The binder covered a patch of the target where basic loops and a helix met strands bearing both hydrophobic and charged side chains. The target was a KOW domain-containing protein from a Marinimicrobia bacterium, and the binder was an 81-residue minibinder that faced it with strands and loops.

Target sequence: MEQNNEKWIAVYTKPRHEKTVEKELQQKGFEVYLPLLRERRNWSDRKKWVEFPLFRSYVFVRIKLKNTLFVLQTIGVVRVVKFGEEAAIVNNDHIRAIKLMIEGGYSPKAMDYFVEGDPVEVKDGPLKGLVGEVVRLDNHDRLVVRVDAIQHSISVQIDRAFLKPA

Starting binder sequence: GFPRVTVDELIAKLEENPNTYSEYVDLEAGDGRIYLATIDYDEFDGTYAVSLLSPDDDGDFMSNYQKMTFDEVIALLEEKQ

Predicted starting complex, target first:
Amino acid sequence: MEQNNEKWIAVYTKPRHEKTVEKELQQKGFEVYLPLLRERRNWSDRKKWVEFPLFRSYVFVRIKLKNTLFVLQTIGVVRVVKFGEEAAIVNNDHIRAIKLMIEGGYSPKAMDYFVEGDPVEVKDGPLKGLVGEVVRLDNHDRLVVRVDAIQHSISVQIDRAFLKPA
Amino acid sequence: GFPRVTVDELIAKLEENPNTYSEYVDLEAGDGRIYLATIDYDEFDGTYAVSLLSPDDDGDFMSNYQKMTFDEVIALLEEKQ
């Protein structure tokens, strides 16, 4: 398999079909990424984990673009996200960063796409090399990365000591 | 956590925007119980995928939902007042 021919794209799904689409696409042999967050809830005398998608109705899939029709034929898929007539390509570094943010305990949050901040690059730590913007929200600095294909941003709390101007 | 809303606040939101993309909320019922609530409008059949996860539920939040009409959603919420 030639790695240079595969691209990450975003798939928009019917409501509540993110896991179904993930499963079906995986069964077709595609590499699939559904970013899920877990939140601990304290209900009365019980503690419980609740799992939910970081980006509702979006699943990422890595494909050769000639195979887009197989993705569109998958149950629960509404469309492949496009810019104009072409599939919108998701930056591989963004997929890697989202995985690290979730697995590394950074507590990432989805947010509105159009956030203004200071351009930065992460100079140290697990997210080293990631480019984004730093903003101050609720008295904390947050690194914001725009994911153009889905018109959403993702943010994490970060110490400015890990950042350099971009 | 999710935004905390009362039953009246959620009904008002739905009545203002009945075909909107829904929210994840902490729904405070009239008896003081807090439900984890999601309401997703399905544009393909005009119904809503609804979950009210109580403290006693063991279900998967993402897959545990019921399909309802708008009127059924409102009636369900009114029962929680």
């Amino acid at each position: 398999m030639e790695q240079n021919n595969e691209k990450w794209i975003a798939v928009y799904t019917k409501p509540r079909h993110e896991k179904t689409v993930e499963k079906e696409l995986q069964q077709k042999g595609f590499e699939v990424y559904l970013p899920l967050l877990r939140e601990r809830r304290n209900w009365s005398d019980r503690k419980k984990w609740v799992e939910f998608p970081l980006f509702r109705s979006y699943v990422f899939v890595r494909i050769k673009l000639k195979n887009t029709l197989f993705v569109l034929q998958t149950i629960g898929v509404v469309r492949v996200v496009k810019f104009g007539e072409e599939a919108a390509i998701v930056n591989n570094d963004h997929i890697r960063a989202i995985k690290l943010m979730i697995e590394g305990g950074y507590s990432p949050k989805a947010m509105d796409y159009f956030v203004e901040g200071d351009p930065v690059e992460v100079k140290d730590g697990p997210l080293k090399g990631l480019v984004g913007e730093v903003v101050r929200l609720d008295n904390h600095d947050r690194l914001v990365v725009r994911v153009d294909a889905i018109q959403h941003s993702i943010s994490v709390q970060i110490d400015r000591a890990f950042l350099k101007p971009a | 956590g999710f935004p905390r809303v009362t039953v009246d606040e959620l009904i008002a939101k739905l009545e203002e925007n009945p075909n909107t993309y829904s929210e994840y909320v902490d729904l405070e019922a009239g008896d003081g119980r807090i439900y984890l609530a999601t309401i997703d409008y399905d544009e393909f059949d005009g119904t809503y995928a609804v979950s009210l996860l109580s403290p006693d539920d063991d279900g998967d939040f993402m897959s545990n939902y019921q399909k309802m009409t708008f009127d059924e959603v409102i009636a369900l919420l009114e029962e929680k007042q």

All structures and binding outcomes here were predicted by a model, and none was measured. Each trial was compared with the parent sequence, meaning the best design up to that point. Target residues are labelled as such, and all others belong to the binder.

## Trial 1: D40W/D42F

On strand 3, D40 formed salt bridges with target R16 and R56, and both D40 and D42 rested against target P15. Predicted consequence of D40W/D42F: greatly weakened binding.

The variant could not be placed reliably on the target. Trading a carboxylate for a bulky ring beside the arginines probably cost charge pairing, although the replacements were not tested separately.

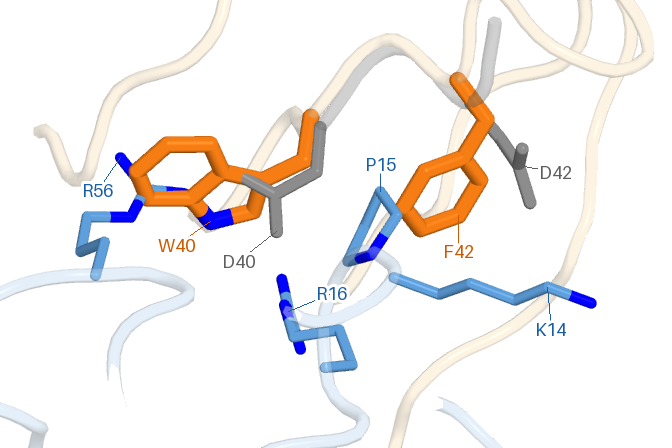
D40W/D42F laid onto the parent pose, with old side chains gray, new ones orange, and target K14, P15, R16 and R56 blue. Here and below, any dashes link polar atoms that lie close in one sampled model; a bond that most other predictions lack is treated as absent in the text.

## Trial 2: Y24D/D42R

Y24, on strand 2, lay against target F52 and R56, while D42 touched target P15. The Y24D/D42R variant showed sharply reduced predicted binding to the target.

No trustworthy arrangement of the complex emerged. Aspartate presumably could not cover the surface that tyrosine had, and the new arginine may have been repelled by the target's basic loop.

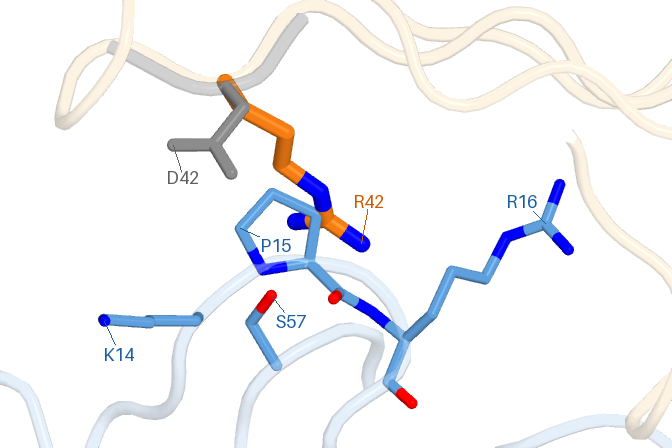
D42R laid onto the parent pose, near target K14, P15, R16 and S57.

## Trial 3: Y24R/S54Y

Y24 contacted target F52 and R56, whereas the loop residue S54 only grazed target W43 and K48. In the Y24R/S54Y variant, the modelled bond with the target was far weaker than in the parent sequence.

Its position was too uncertain to read contacts from. An arginine next to target R56 was a plausible source of repulsion, but S54Y may have contributed.

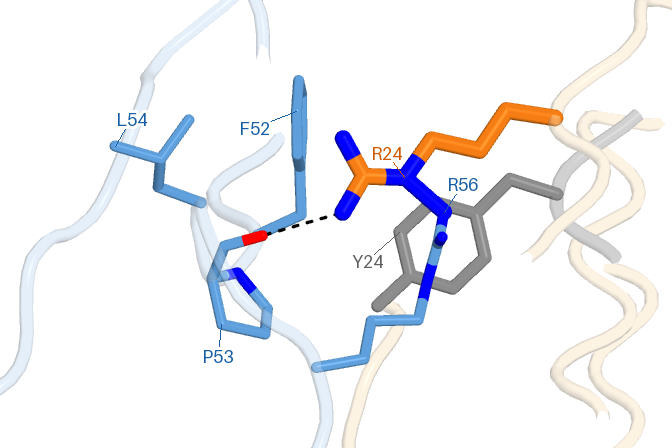
Y24R with target F52, P53, L54 and R56.

## Trial 4: D42L/M62Y

D42 touched target P15, and the loop residue M62 nestled among target E18, K19, L36, E51, F52 and P53. Owing to D42L/M62Y, the complex was predicted to weaken.

L42 still met target P15. Y62 reached target R16 but lost target L36, E51 and F52, and the salt bridge from D60 to target K19 disappeared. The rigid ring seemed to fit this pocket less well than flexible methionine.

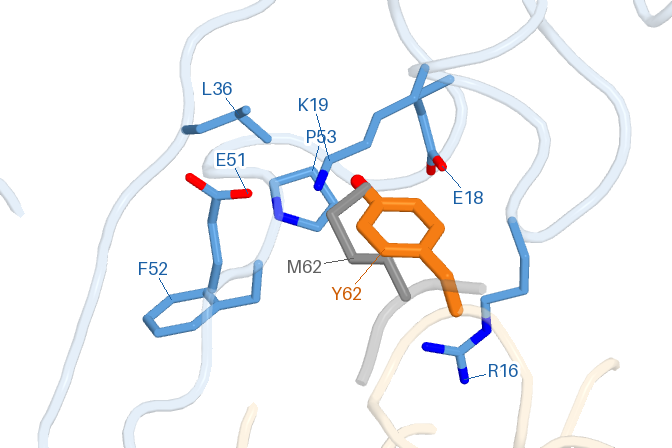
M62Y among target R16, E18, K19, L36, E51, F52 and P53.

## Trial 5: D26W/T38G

D26, on strand 2, formed a salt bridge with target R41, and T38, on strand 3, hydrogen-bonded to target R16. The computed verdict on D26W/T38G was improved binding, and the variant became the parent sequence.

W26 lay against target E39, R41 and W43, while G38 made a backbone hydrogen bond with target R16. F2 also gained contact with target E39, and L53 with target R41. The broad indole may have repaid the lost salt bridge by covering more surface, though its share could not be separated from that of glycine.

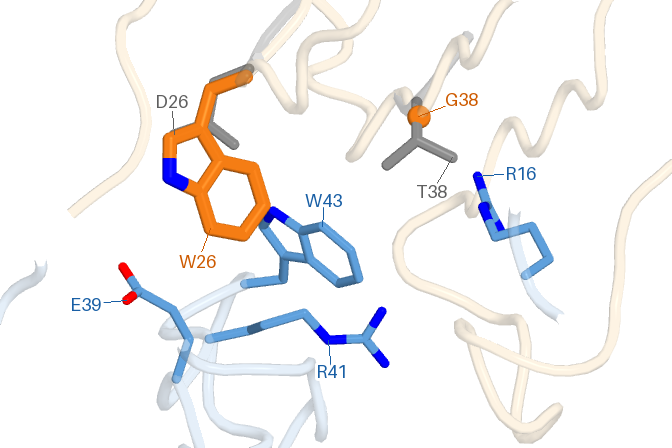
D26W/T38G with target R16, E39, R41 and W43.

## Trial 6: F2Y/S51K

F2, in the N-terminal loop, leaned on target E39 and F52, and S51, on strand 4, hydrogen-bonded to target R16. Against the target, the F2Y/S51K form was predicted to perform far worse than the parent sequence.

Y2 kept only target F52. K51 hardly reached target R16, which also lost its hydrogen bond with G38. A long, positive side chain probably suited the arginine's surroundings poorly, and the added hydroxyl at position 2 may have carried its own cost.

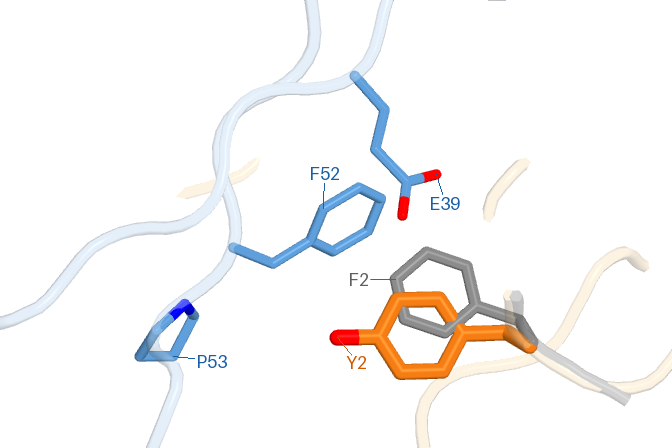
F2Y with target E39, F52 and P53.

## Trial 7: Y24F/D60V

Y24 sat against target F52 and R56. The loop residue D60 paired with target K19 but also lay near the like charge of target E51. Predicted consequence of Y24F/D60V: much weaker binding.

The model found no dependable placement. Keeping a ring at position 24 was not enough in this pair, suggesting that the tyrosine hydroxyl, the D60 charge or both mattered.

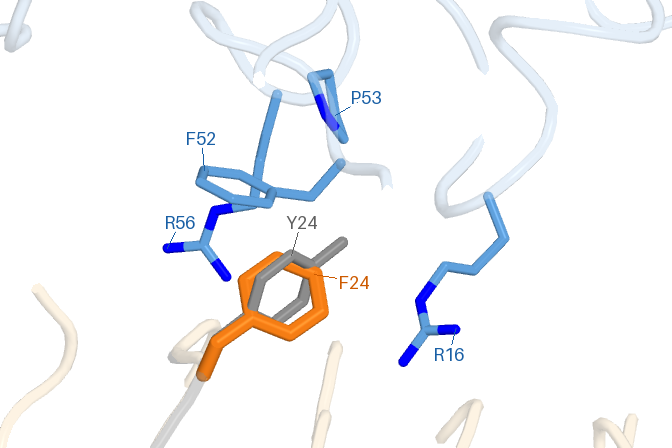
Y24F laid onto the parent pose, near target R16, F52, P53 and R56.

## Trial 8: Y41W/S51A

Y41, on strand 3, only brushed target P15, and S51 hydrogen-bonded to target R16. The Y41W/S51A variant showed improved binding to the target in the prediction, and both replacements were carried forward.

W41 and A51 made only marginal contact with those same partners. M62 gained a backbone hydrogen bond with target R16 as G38 lost its own, and L53 eased away from target R41. These contacts did not explain the gain.

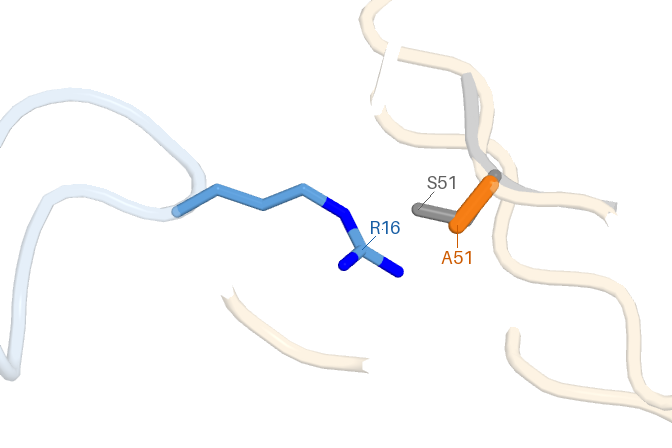
S51A beside target R16.

## Trial 9: W26M/M62S

W26 now rested on target R41 and W43. M62 touched target K19, L36, E51, F52 and P53, with a backbone hydrogen bond to target R16. In the W26M/M62S variant, the bond with the target was expected to be far weaker than in the parent sequence.

The binding geometry was left unresolved. Both replacements shrank a side chain, probably stripping nonpolar contact from separate parts of the interface.

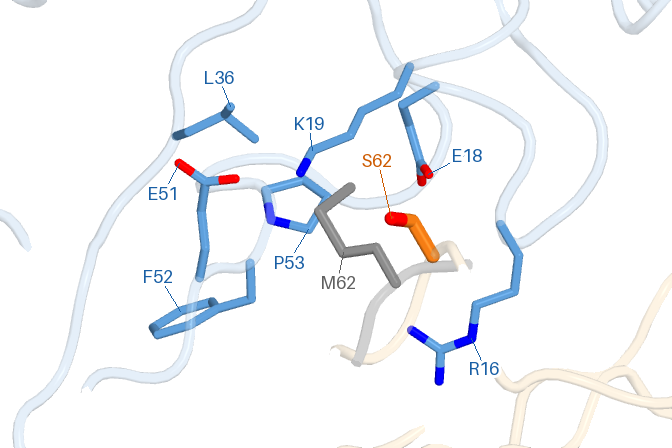
M62S among target R16, E18, K19, L36, E51, F52 and P53.

## Trial 10: D40E/M62H

D40 bridged target R16 and R56, and M62 occupied the pocket around target L36, F52 and P53. Owing to D40E/M62H, the modelled complex weakened severely.

No reliable contacts could be assigned. Glutamate preserved the charge, so its extra length, the polar histidine ring in the pocket, or both were likely at fault.

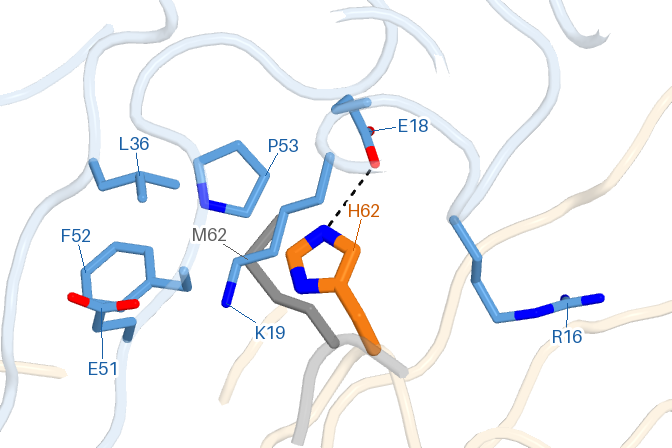
M62H with target R16, E18, K19, L36, E51, F52 and P53.

## Trial 11: L53Q/S63T

L53, on strand 4, only skimmed target R41 and W43, and the loop residue S63 had no consistent partner. The predicted verdict on L53Q/S63T was improved binding, making this the new parent sequence.

Q53 hydrogen-bonded to target R41, and T63 settled against target K19. Elsewhere, Y24 reached target P53, D45 formed a salt bridge with target K14, and D60 was no longer close to target E51, although backbone hydrogen bonds with target W43 and R16 were lost. An amide that could accept a hydrogen bond from arginine and an extra methyl beside the lysine chain may both have helped.

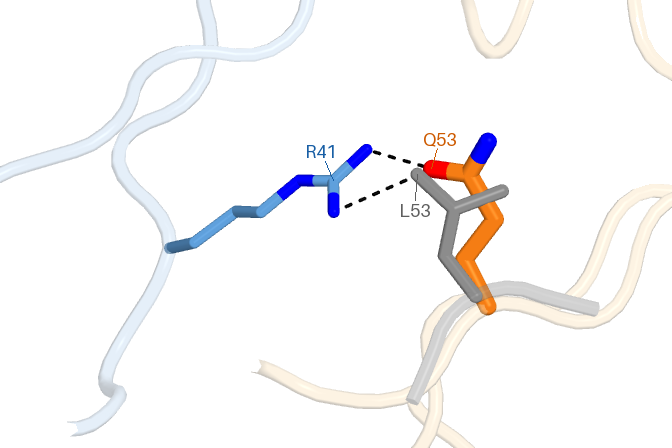
L53Q beside target R41.

## Trial 12: F2Y/D40S

F2 touched target E39 and F52, with a backbone hydrogen bond to the former, while D40 paired with target R16 and R56. Against the target, the F2Y/D40S form performed far worse than the parent sequence in the model.

Y2 retained only target F52, and S40 touched target P15 without replacing the salt bridges. The links from D45, Q53 and D58 to target K14, R41 and K48, respectively, also vanished. Losing the charge at position 40 was a likely cause, but F2Y had also featured in an earlier large decline.

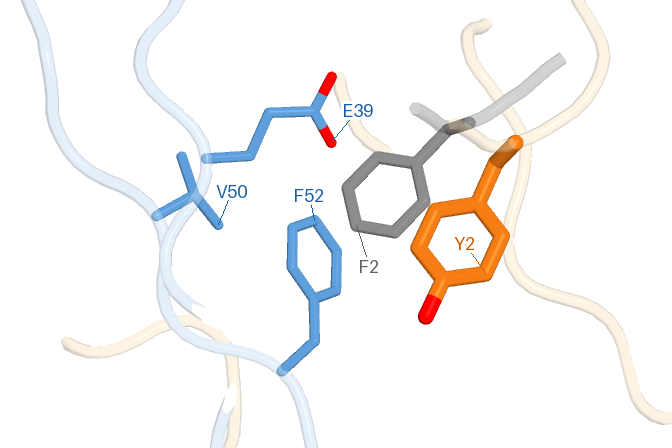
F2Y with target E39, V50 and F52.

## Trial 13: D40F/M62F

D40 held target R16 and R56, and M62 lay among target E18, K19, L36, E51, F52 and P53. Computed consequence of D40F/M62F: drastically weakened binding.

The variant had no well-defined position on the target. Phenylalanine offered the arginines no countercharge and, despite being hydrophobic, may have been a poor shape for the methionine pocket.

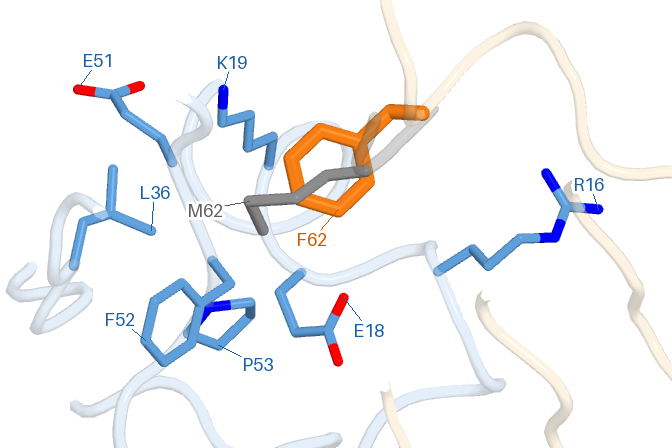
M62F among target R16, E18, K19, L36, E51, F52 and P53.

## Trial 14: L36I/M62Y

The binder's L36, on strand 3, touched target V50, while M62 filled the pocket that included the target's own L36. The L36I/M62Y variant showed greatly reduced modelled binding to the target.

I36 kept target V50. Y62 added hydrogen bonds with target E18 and, through the backbone, target R16, but again lost target L36 and E51. S22 lost its backbone hydrogen bond with target R56, and D45 its salt bridge with target K14. The new polar contacts apparently could not offset a poorer overall fit.

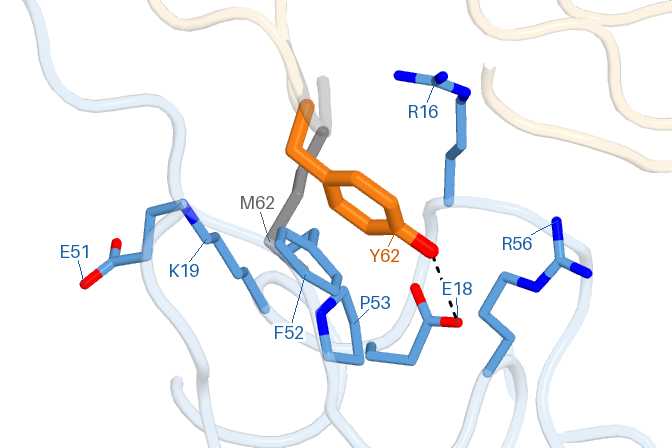
M62Y with target R16, E18, K19, E51, F52, P53 and R56.

## Trial 15: F44N/Y65H

Both positions were in loops, with F44 against target K14 and V78 and Y65 against target R16. In the F44N/Y65H variant, the predicted bond with the target was much weaker than in the parent sequence.

The complex could not be modelled with confidence. Smaller, more polar side chains probably gave less cover to the valine and to the long lysine and arginine chains.

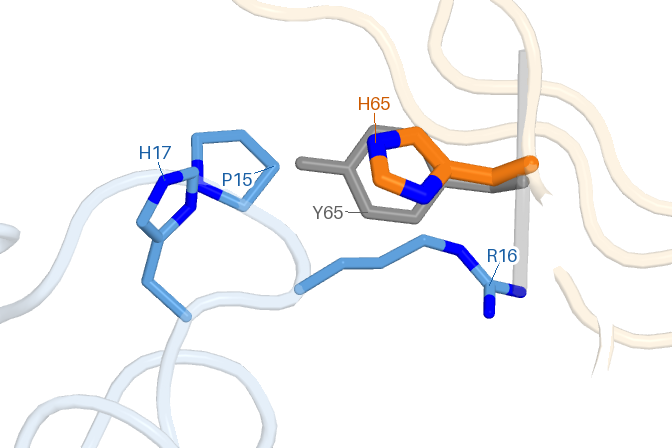
Y65H laid onto the parent pose, near target P15, R16 and H17.

## Trial 16: F44Y/D56S

F44 contacted target K14 and V78, and the loop residue D56 scarcely met target K48. With F44Y/D56S, the complex was predicted to hold about as well as before, and the parent sequence was retained.

Y44 kept the old contacts and added target Y12, while S56 only grazed target R46. Preserving the aromatic ring seemed sufficient here, and the charge at position 56 appeared to matter little.

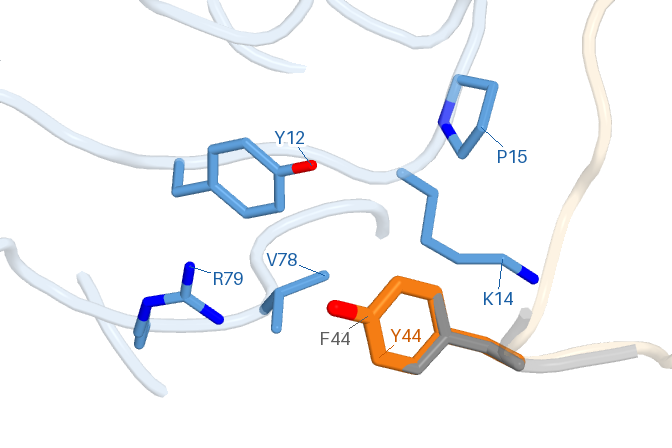
F44Y with target Y12, K14, P15, V78 and R79.

## Trial 17: Q53Y/M62A

Q53 hydrogen-bonded to target R41, and M62 spanned the pocket between target K19 and F52. The computed verdict on Q53Y/M62A was greatly reduced binding.

Y53 touched target K48 instead of target R41. A62 retained only target K19 from the pocket, though it gained a backbone hydrogen bond with target R16, and Y24 lost target F52 and P53. An underfilled pocket and the missing amide were both plausible causes.

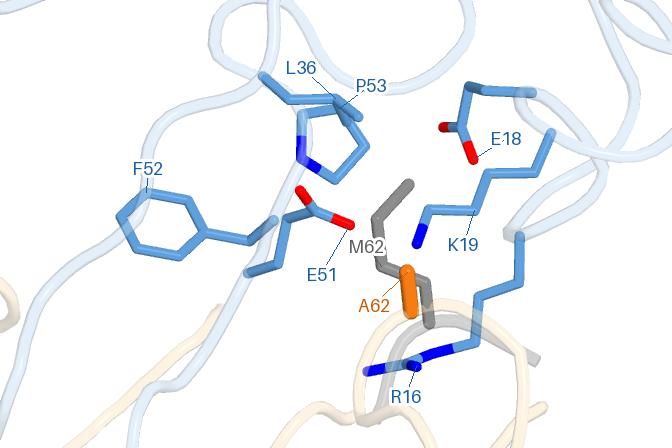
M62A among target R16, E18, K19, L36, E51, F52 and P53.

## What the predictions favored

The best design came from trial 11 and carried D26W/T38G/Y41W/S51A/L53Q/S63T. It was predicted to bind far better than the starting design, and its interface was modelled with confidence.

Final binder sequence: GFPRVTVDELIAKLEENPNTYSEYVWLEAGDGRIYLAGIDWDEFDGTYAVALQSPDDDGDFMTNYQKMTFDEVIALLEEKQ

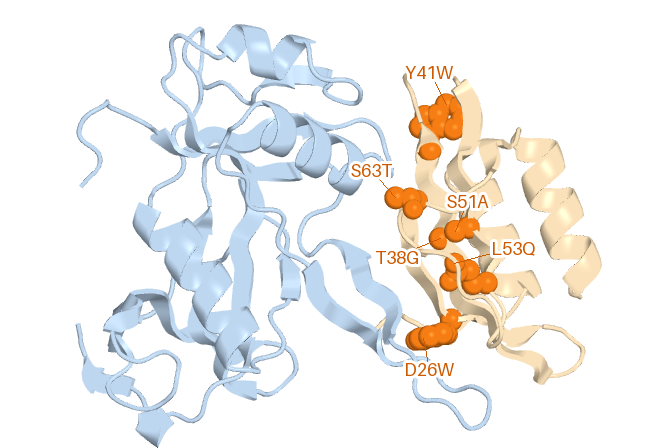
The whole final complex, with the target pale blue, the binder pale orange, and side chains that differ from the start as orange spheres.

Every trial changed a pair of residues, so preferences at single positions remained inferences. The predictions favored acidic side chains facing the target's basic ones, above all D40 between target R16 and R56, supported by D45, D58 and D60 opposite target K14, K48 and K19. They also favored flexible, nonpolar methionine at position 62, in the pocket around target L36, F52 and P53.

Aromatic side chains carried much of the remaining interface: F2 and Y24 on target F52, Y65 on target R16, and phenylalanine or tyrosine at position 44 on target K14 and V78. Predicted gains came with W26 and Q53 around target R41, small residues at positions 38 and 51 near target R16, and T63 beside target K19. W41 accompanied a gain but had no clear interface role.

The predictions disfavored every variant that replaced Y24, D40 or M62, even conservatively, as well as those with tyrosine at position 2. They also argued against adding positive charge near target R16 and R56, and against putting either a ring or a small side chain in the methionine pocket.